# Variants of a minibinder against 6,7-dimethyl-8-ribityllumazine synthase

The target was 6,7-dimethyl-8-ribityllumazine synthase from the Bacteroidota/Chlorobiota group.

Target sequence: MSFDSPFNSNLNNIDFSVYKVGIVRSLWNANITDILLSSCINQLKSNGIKSSNLITKNVPGSMELVHATNILLSNDDVDGVITLGCIIKGETDHDKYIATAVANGLVSVSLKYNKPVIFGVLTTNTMSQALDRCGGKHGNKGAESADTLLSILDFS

Starting binder sequence: NKYRATREVFLQFQAAFQKRKQEVIEANGGEITPEDLIAVTKEIIDLFNKIYQAEEIDFDFFER

Computed backbone of the complex, before any changes:
Amino acid sequence: MSFDSPFNSNLNNIDFSVYKVGIVRSLWNANITDILLSSCINQLKSNGIKSSNLITKNVPGSMELVHATNILLSNDDVDGVITLGCIIKGETDHDKYIATAVANGLVSVSLKYNKPVIFGVLTTNTMSQALDRCGGKHGNKGAESADTLLSILDFS
Amino acid sequence: NKYRATREVFLQFQAAFQKRKQEVIEANGGEITPEDLIAVTKEIIDLFNKIYQAEEIDFDFFER
Repeated sequence: MSFDSPFNSNLNNIDFSVYKVGIVRSLWNANITDILLSSCINQLKSNGIKSSNLITKNVPGSMELVHATNILLSNDDVDGVITLGCIIKGETDHDKYIATAVANGLVSVSLKYNKPVIFGVLTTNTMSQALDRCGGKHGNKGAESADTLLSILDFS
Repeated sequence: NKYRATREVFLQFQAAFQKRKQEVIEANGGEITPEDLIAVTKEIIDLFNKIYQAEEIDFDFFER
């Protein structure tokens, strides 16, 4: 199965230079989220998003992704938001509660503003598994999150 | 063999990553690529696995 989504076949004909994109990145597990951010930005720019139309915010952890997304959508006139984070399973089930809360919160914010919000948050059992999804053999979550946003922006 | 990292060990890991990242940026004239970041991350993972005699260190921290 190709990593290309069914939406990617149409990206070549779209002028993305007019879209403003917010990115909110969690600083928790920065060694992973730095890679996600860099890959995400590279993918957006390679598809025609202008650097001047990117707004990046850093937050301490994944729970703060929801509030920062709400601020970007309400105050900064972005057409969509990509959230980037890394939640690694620990001894307890805190990772499950955090991931569920963030995912539900981001859906609520997306519907509130009628704009796409992308859940680019890794939820893995180990840091090595997270690294494999940052451009290794199991894909590139940062670049995939960018592709997902671009595909849904084209719905208009 | 898994080693469950304390909060202190996690913070030490993140500090080591940031220091090594900055060294690579300076060596590259102010730039760093995703490939460089992957290499730095692998280097620090390998270092900490050796320090703690582990095949993999568990870095989950419930606060975030």

All structures and binding outcomes described here were predicted by computation, and none was measured.

## 1. Gln14→Ala

Gln14, in the binder's first helix, hydrogen-bonded to target Asn31 and to the backbone of target Ala30. Predicted binding worsened with Gln14→Ala, and the starting design remained the reference. The mutant could not be placed reliably on the target, but a methyl side chain cannot make the amide's hydrogen bonds, and their loss was the likely cost.

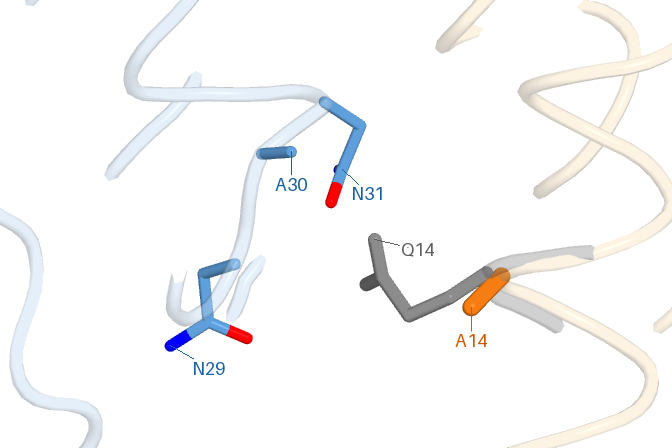
Binder Gln14→Ala beside target Asn29, Ala30 and Asn31, with the old side chain gray, the new one orange and target residues blue. Throughout, dashed lines are the polar contacts of just the one model drawn; some don't hold up in repeat predictions, and the text doesn't count them.

## 2. Phe17→Tyr

Phe17, a turn further along the first helix, rested against target Asn31 and Asp34. With Phe17→Tyr in place, the binder was predicted to outbind the reference by a wide margin, and it became the new reference.

Tyr17 kept both contacts, reached target Ala30 and hydrogen-bonded to Asp34. The hydroxyl probably helped by giving the carboxylate a donor while the ring preserved the packing. Elsewhere, binder Glu63 met target His94, while binder Gln14 and Glu56 each lost a hydrogen bond and Ile38 left target Leu131.

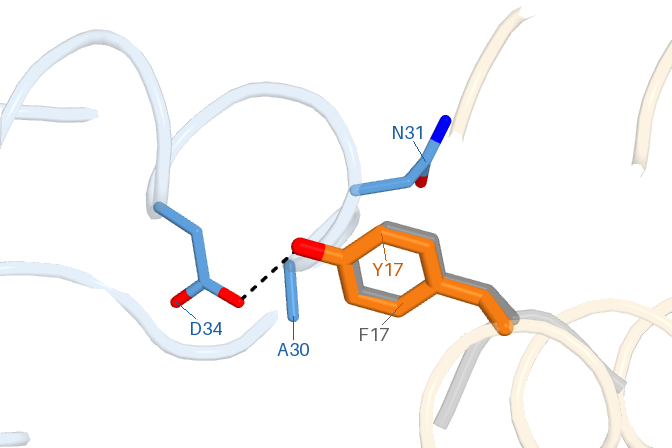
Binder Phe17→Tyr with target Ala30, Asn31 and Asp34.

## 3. Arg7→Leu

Arg7, early in the first helix, only grazed target Trp28. The computed binding call for Arg7→Leu was no change, and the mutation was not kept. Leu7 found no lasting partner, although binder Glu56 and Glu63 gained hydrogen bonds. Position 7 seemed too peripheral for the exchange of charge for hydrophobicity to matter.

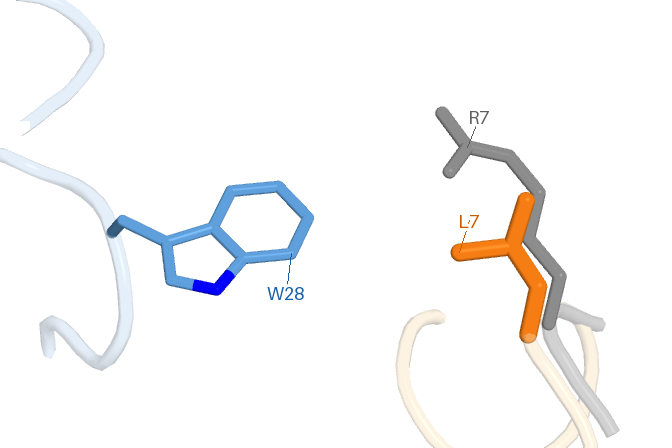
Binder Arg7→Leu near target Trp28.

## 4. Phe10→Tyr/Thr41→Ser

Phe10, in the first helix, lay against target Trp28. Thr41, in the second, hydrogen-bonded to the backbone of target Asn31 and touched both that residue and Leu131. Modelled binding improved with Phe10→Tyr/Thr41→Ser, and both mutations passed into the reference.

Tyr10 stayed on Trp28 and added a hydrogen bond to the backbone of target Asn29. Ser41 gave up Leu131 but kept its Asn31 contacts and also bonded to that side chain. Binder Glu56 gained a bond to target Ser128, while Glu63 drew back from target His94. Either mutation's added hydrogen bond could have contributed, and neither mutation was tested alone.

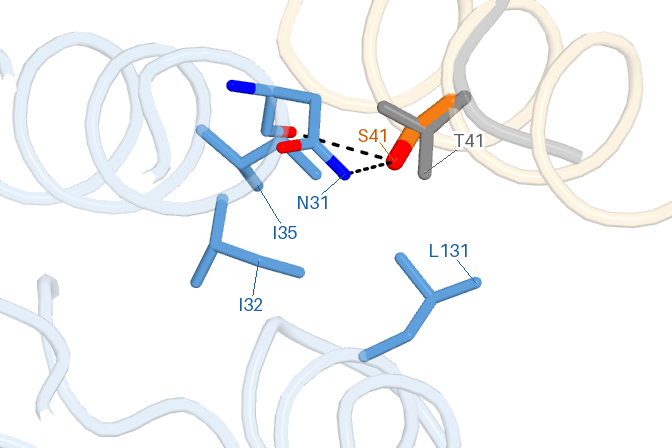
Binder Thr41→Ser among target Asn31, Ile32, Ile35 and Leu131.

## 5. Arg4→Lys

Arg4, in the binder's N-terminal loop, leaned on target Glu91 and formed a salt bridge with it. With Arg4→Lys, the binder was predicted to match the reference, which stayed as it was. Lys4 preserved the salt bridge without the packing, suggesting that the broad guanidinium group offered little here that an amine could not.

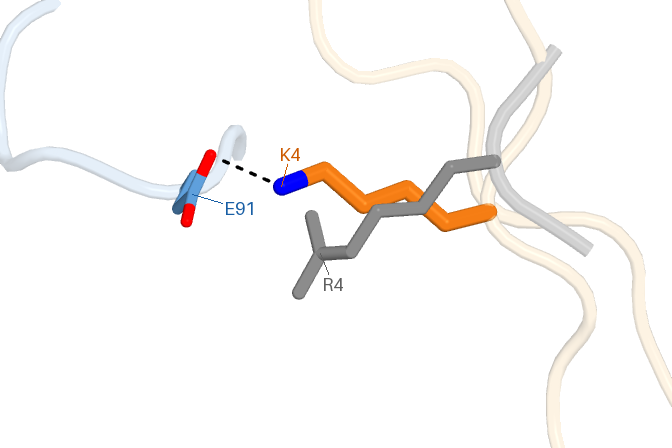
Binder Arg4→Lys beside target Glu91.

## 6. Asp36→Glu/Glu56→Gly/Asp60→Asn

Asp36, in the second helix, had no persistent target contact. In the binder's C-terminal loop, Glu56 touched target Thr126 and hydrogen-bonded to Ser128, while Asp60 lay on target Gly90 and bonded to the Glu91 backbone. The prediction for the triple mutant was no change in binding, and it was set aside.

The binder shifted on the target. Glu36 and Gly56 were unengaged, and Asn60 merely brushed the target loops around Gly90 and Thr126. Binder Ser41 lost part of its hold on target Asn31, while Lys42 reached target Leu131. The contacts did not explain why these losses cost so little.

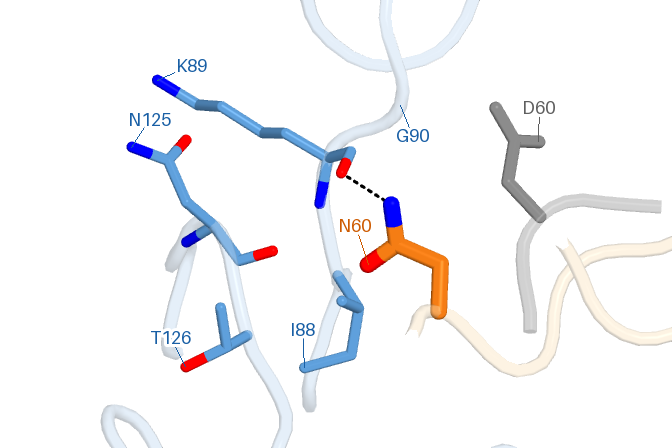
Binder Asp60→Asn near target Ile88, Lys89, Gly90, Asn125 and Thr126, with the old binder laid onto the new pose.

## 7. Glu56→Gly/Phe62→Gly

In the C-terminal loop, Glu56 engaged target Thr126 and Ser128, and Phe62 rested on target His94. Predicted binding held with Glu56→Gly/Phe62→Gly, leaving the reference unchanged. Gly56 made no stable contact, Gly62 only skimmed target Ile88, and binder Phe61 replaced Phe59 against target Met127. Both side chains appeared dispensable in this setting, perhaps because the loop could rearrange.

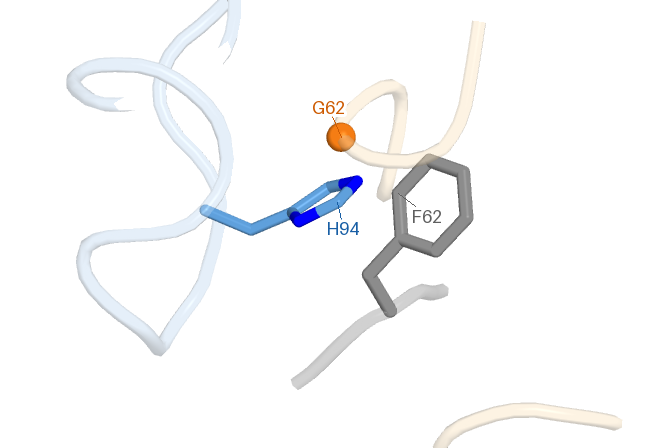
Binder Phe62→Gly and target His94, with the old binder superimposed on the new pose.

## 8. Ser41→Glu

Ser41 sat against target Asn31, hydrogen-bonding to both its backbone and its side chain. With Ser41→Glu in place, the binder was predicted to fall far short of the reference, so serine stayed. No dependable model of the complex emerged. A long, charged side chain was probably hard to accommodate so close to Asn31, with the hydrophobic target residues Ile32, Ile35 and Leu131 nearby.

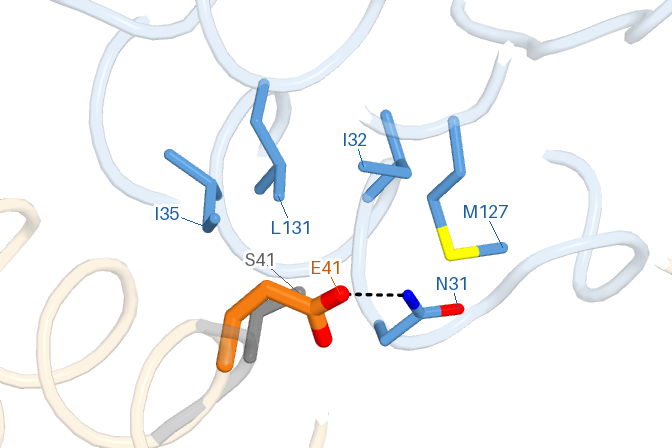
Binder Ser41→Glu among target Asn31, Ile32, Ile35, Met127 and Leu131.

## 9. Arg4→Met/Phe61→Ile

Arg4 paired with target Glu91, and Phe61, in the C-terminal loop, lay against target Trp28. The computed verdict on Arg4→Met/Phe61→Ile was unchanged binding, and neither mutation was retained. Met4 had no steady partner, whereas Ile61 still met Trp28. The salt bridge thus seemed to contribute little, and an aliphatic side chain seemed able to stand in for the ring at position 61.

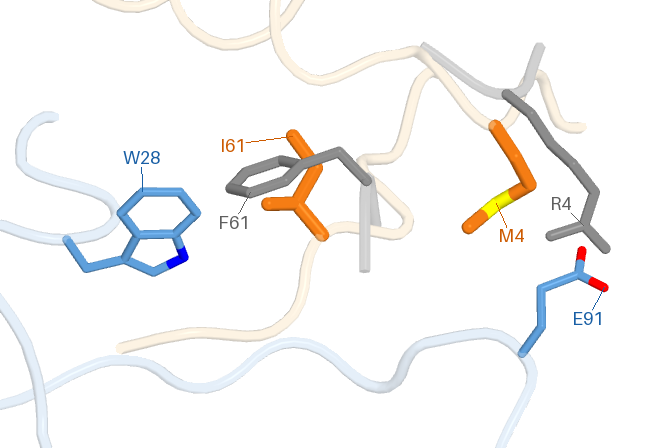
Binder Arg4→Met/Phe61→Ile with target Glu91 and Trp28.

## 10. Ser41→Asn/Asp60→Tyr/Phe62→Tyr

Ser41 bonded to target Asn31, Asp60 engaged target Gly90 and Glu91, and Phe62 touched target His94. Modelled binding held with all three mutations, and the reference stood.

Asn41 reproduced serine's hydrogen bonds and reached target Leu131, suggesting that a compact, neutral amide also suited the site. Tyr60 lay across Gly90 and Glu91 without the backbone bond, and Tyr62 only grazed target Trp28. Binder Tyr10 gained a bond to target Asn29, while Arg4, Tyr17 and Ile45 of the binder lost some packing, so gains and losses may have cancelled.

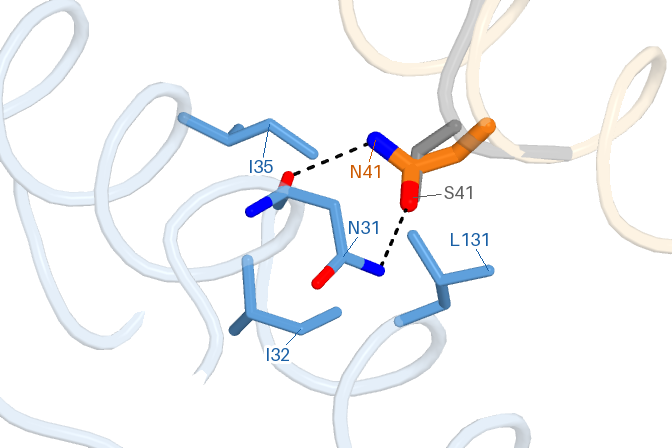
Binder Ser41→Asn with target Asn31, Ile32, Ile35 and Leu131.

## 11. Leu37→Ala/Glu56→Leu

Leu37, in the second helix, covered Asp34 and Ile35 on a target helix, and Glu56 met target Thr126 and Ser128. With Leu37→Ala/Glu56→Leu, the binder was expected to underperform the reference severely, and the pair was dropped.

Ala37 scarcely reached Ile35, and Leu56 made only glancing contact with Thr126. Since Glu56 had been removed before without evident cost, lost hydrophobic packing at position 37 was the likelier cause, though a penalty from leucine at the polar site could not be excluded.

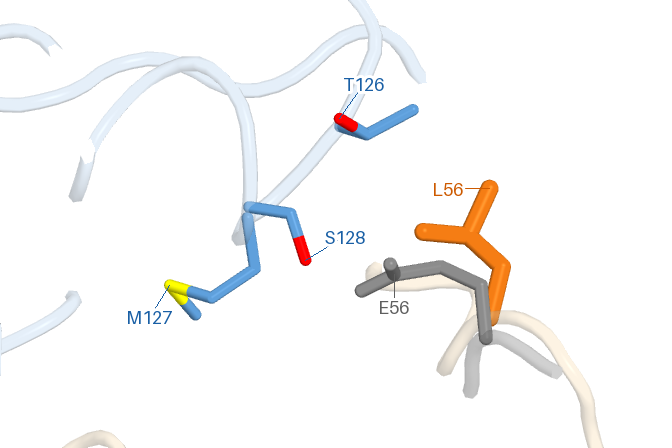
Binder Glu56→Leu near target Thr126, Met127 and Ser128.

## 12. Tyr52→Ala

Tyr52, late in the second helix, made no sustained contact with the target. The predicted effect of Tyr52→Ala on binding was neutral, and tyrosine was kept. Ala52 was equally uninvolved. Binder Glu56 lost target Thr126 and Ser128, and Phe59 left target Met127, while Lys42 gained target Leu131. This again suggested that some of the loop's contacts were expendable.

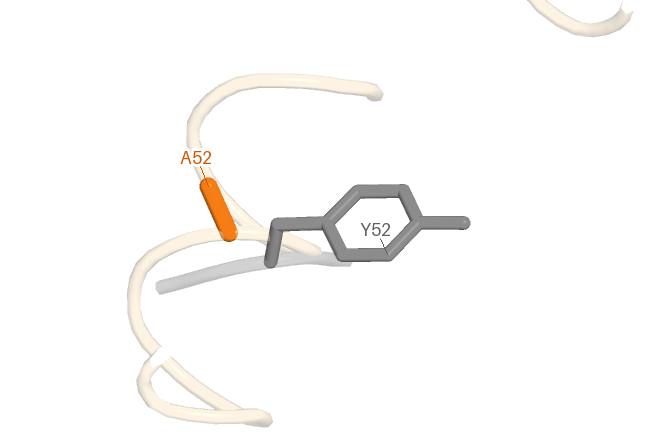
Binder Tyr52→Ala, with no target residue near enough to be drawn.

## 13. Asp60→Asn/Phe62→Gly/Glu63→Thr

In the C-terminal loop, Asp60 contacted target Gly90 and the Glu91 backbone, Phe62 rested on target His94, and Glu63 brushed the same histidine. Predicted binding improved with the three mutations, and this mutant became the reference.

Asn60 lay along target Ile88, Lys89 and Gly90 and hydrogen-bonded to the Lys89 backbone. Thr63 settled against target Ile87 and Asp95, while Gly62 just reached target Trp28. Binder Arg64 gained a main-chain hydrogen bond with target Ser62, and Lys42 met target Leu131.

Removing two negative charges near target Glu91 and Asp95 may have helped, with glycine letting the loop fit more closely. Asn60 and Gly62 had each appeared in neutral mutants, so Thr63 or the combination could have been responsible.

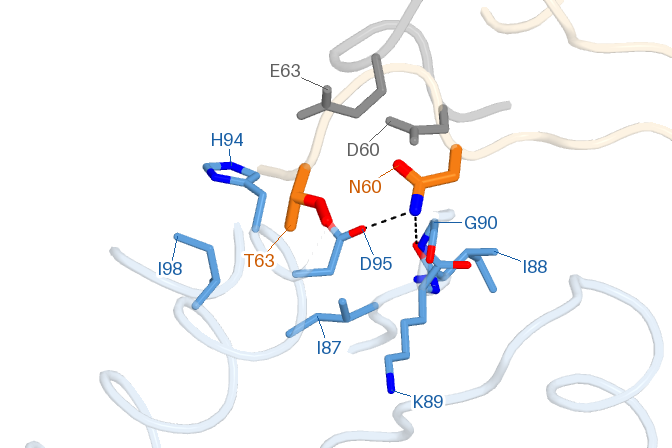
Binder Asp60→Asn/Glu63→Thr with target Ile87 to Gly90, His94, Asp95 and Ile98.

## 14. Phe61→Tyr

Binder Phe61 lay against target Trp28. With Phe61→Tyr in place, computed binding matched that of the reference, and the mutation was not adopted. Tyr61 kept the contact, but its hydroxyl found no hydrogen-bond partner on the target, and binder Asn60 lost its bond to target Lys89. As with isoleucine earlier, a nonpolar surface against the indole seemed sufficient.

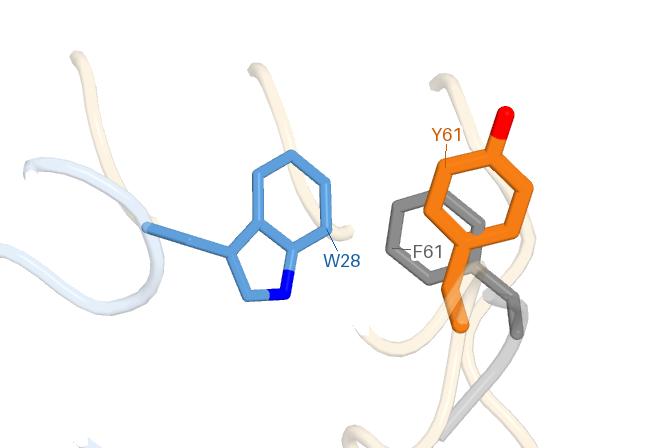
Binder Phe61→Tyr beside target Trp28.

## 15. Gln18→Val/Glu56→Val

Gln18, in the first helix, lightly touched target Ala30 and Asp34. Glu56 rested on target Thr126 and now bonded to both the backbone and side chain of Ser128. The computed binding call for Gln18→Val/Glu56→Val was a loss, and the reference was retained.

Val18 had no stable contact, and Val56 hardly reached Thr126. The missing hydrogen bonds were at most a partial explanation, since glycine had been tolerated at position 56. They may have mattered more in the altered loop, or β-branched valine may have suited the loop or the helix poorly.

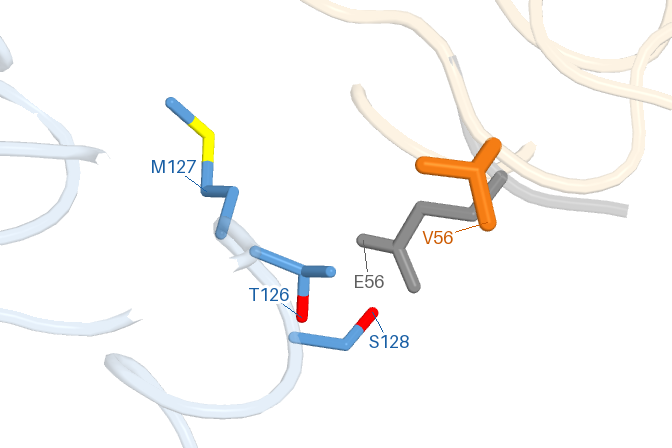
Binder Glu56→Val near target Thr126, Met127 and Ser128.

## 16. Tyr17→Asp/Glu56→Ser

Tyr17 spanned target Ala30, Asn31 and Asp34, hydrogen-bonding to the last, and Glu56 engaged target Thr126 and Ser128. Carrying Tyr17→Asp/Glu56→Ser, the binder was predicted to trail far behind the reference, and neither mutation was kept.

Asp17 touched only Asn31 and brought its negative charge close to Asp34, while Ser56 had no lasting contact. The binder shifted, loosening Ser41 from target Asn31 and Lys42 from target Leu131. Repulsion and loss of the ring were plausible causes, although Ser56 may have shared the blame.

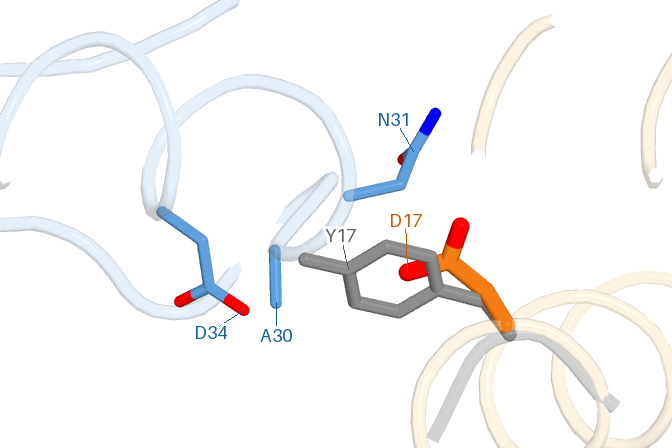
Binder Tyr17→Asp with target Ala30, Asn31 and Asp34.

## 17. Tyr17→Glu/Ser41→Asp

Tyr17 and Ser41 met target Asn31 from different binder helices, with the tyrosine also touching target Ala30 and bonding to Asp34. Predicted binding worsened sharply with Tyr17→Glu/Ser41→Asp, and the reference stood. The mutant's position on the target was too uncertain to assign contacts. The result agreed with the earlier acidic substitutions at both positions, suggesting that this patch disfavored carboxylates, but the two effects could not be separated.

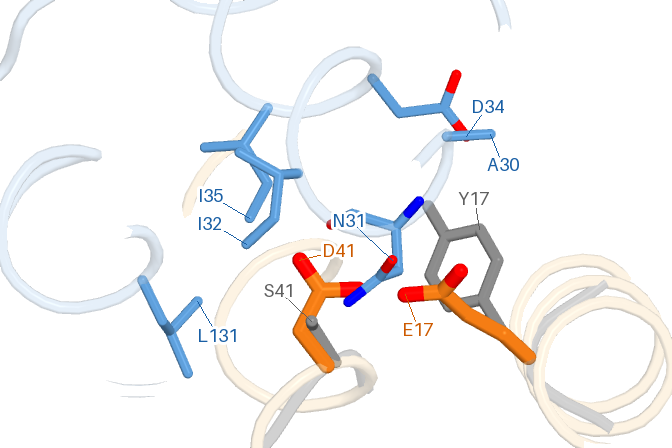
Binder Tyr17→Glu/Ser41→Asp laid onto the earlier design's pose, with target Ala30, Asn31, Ile32, Asp34, Ile35 and Leu131.

## What the predictions favored

The best design overall was mutant 13, predicted to bind far better than the start. It carried Phe10→Tyr/Phe17→Tyr/Thr41→Ser/Asp60→Asn/Phe62→Gly/Glu63→Thr.

Final binder sequence: NKYRATREVYLQFQAAYQKRKQEVIEANGGEITPEDLIAVSKEIIDLFNKIYQAEEIDFNFGTR

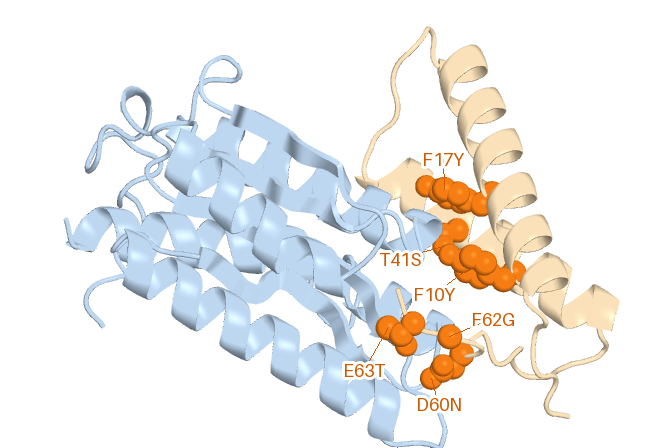
The whole final complex, with the target pale blue, the binder pale orange and the side chains that differ from the start as orange spheres.

The modelled interface centered on the target stretch from Trp28 to Ile35, where the predictions favored neutral side chains offering packing and hydrogen bonds. On the binder, that meant tyrosine at 17 for target Asp34, the only gain traced to a single mutation, together with glutamine at 14 and a compact polar residue such as serine at 41 for target Asn31. Leucine at 37 appeared important for covering target Ile35. Target Trp28 was well served by tyrosine at 10 and an aromatic or aliphatic side chain at 61.

In the binder's C-terminal loop, the predictions favored Asn60, Gly62 and Thr63 as a set. Glutamate was the safest choice at 56, where glycine was tolerated but leucine, valine and serine appeared only in poorer double mutants. Binder positions 4, 7, 36 and 52 accepted the substitutions tried. The predictions argued against trimming Gln14 or Leu37 to alanine and, most consistently, against acidic side chains at binder positions 17 and 41.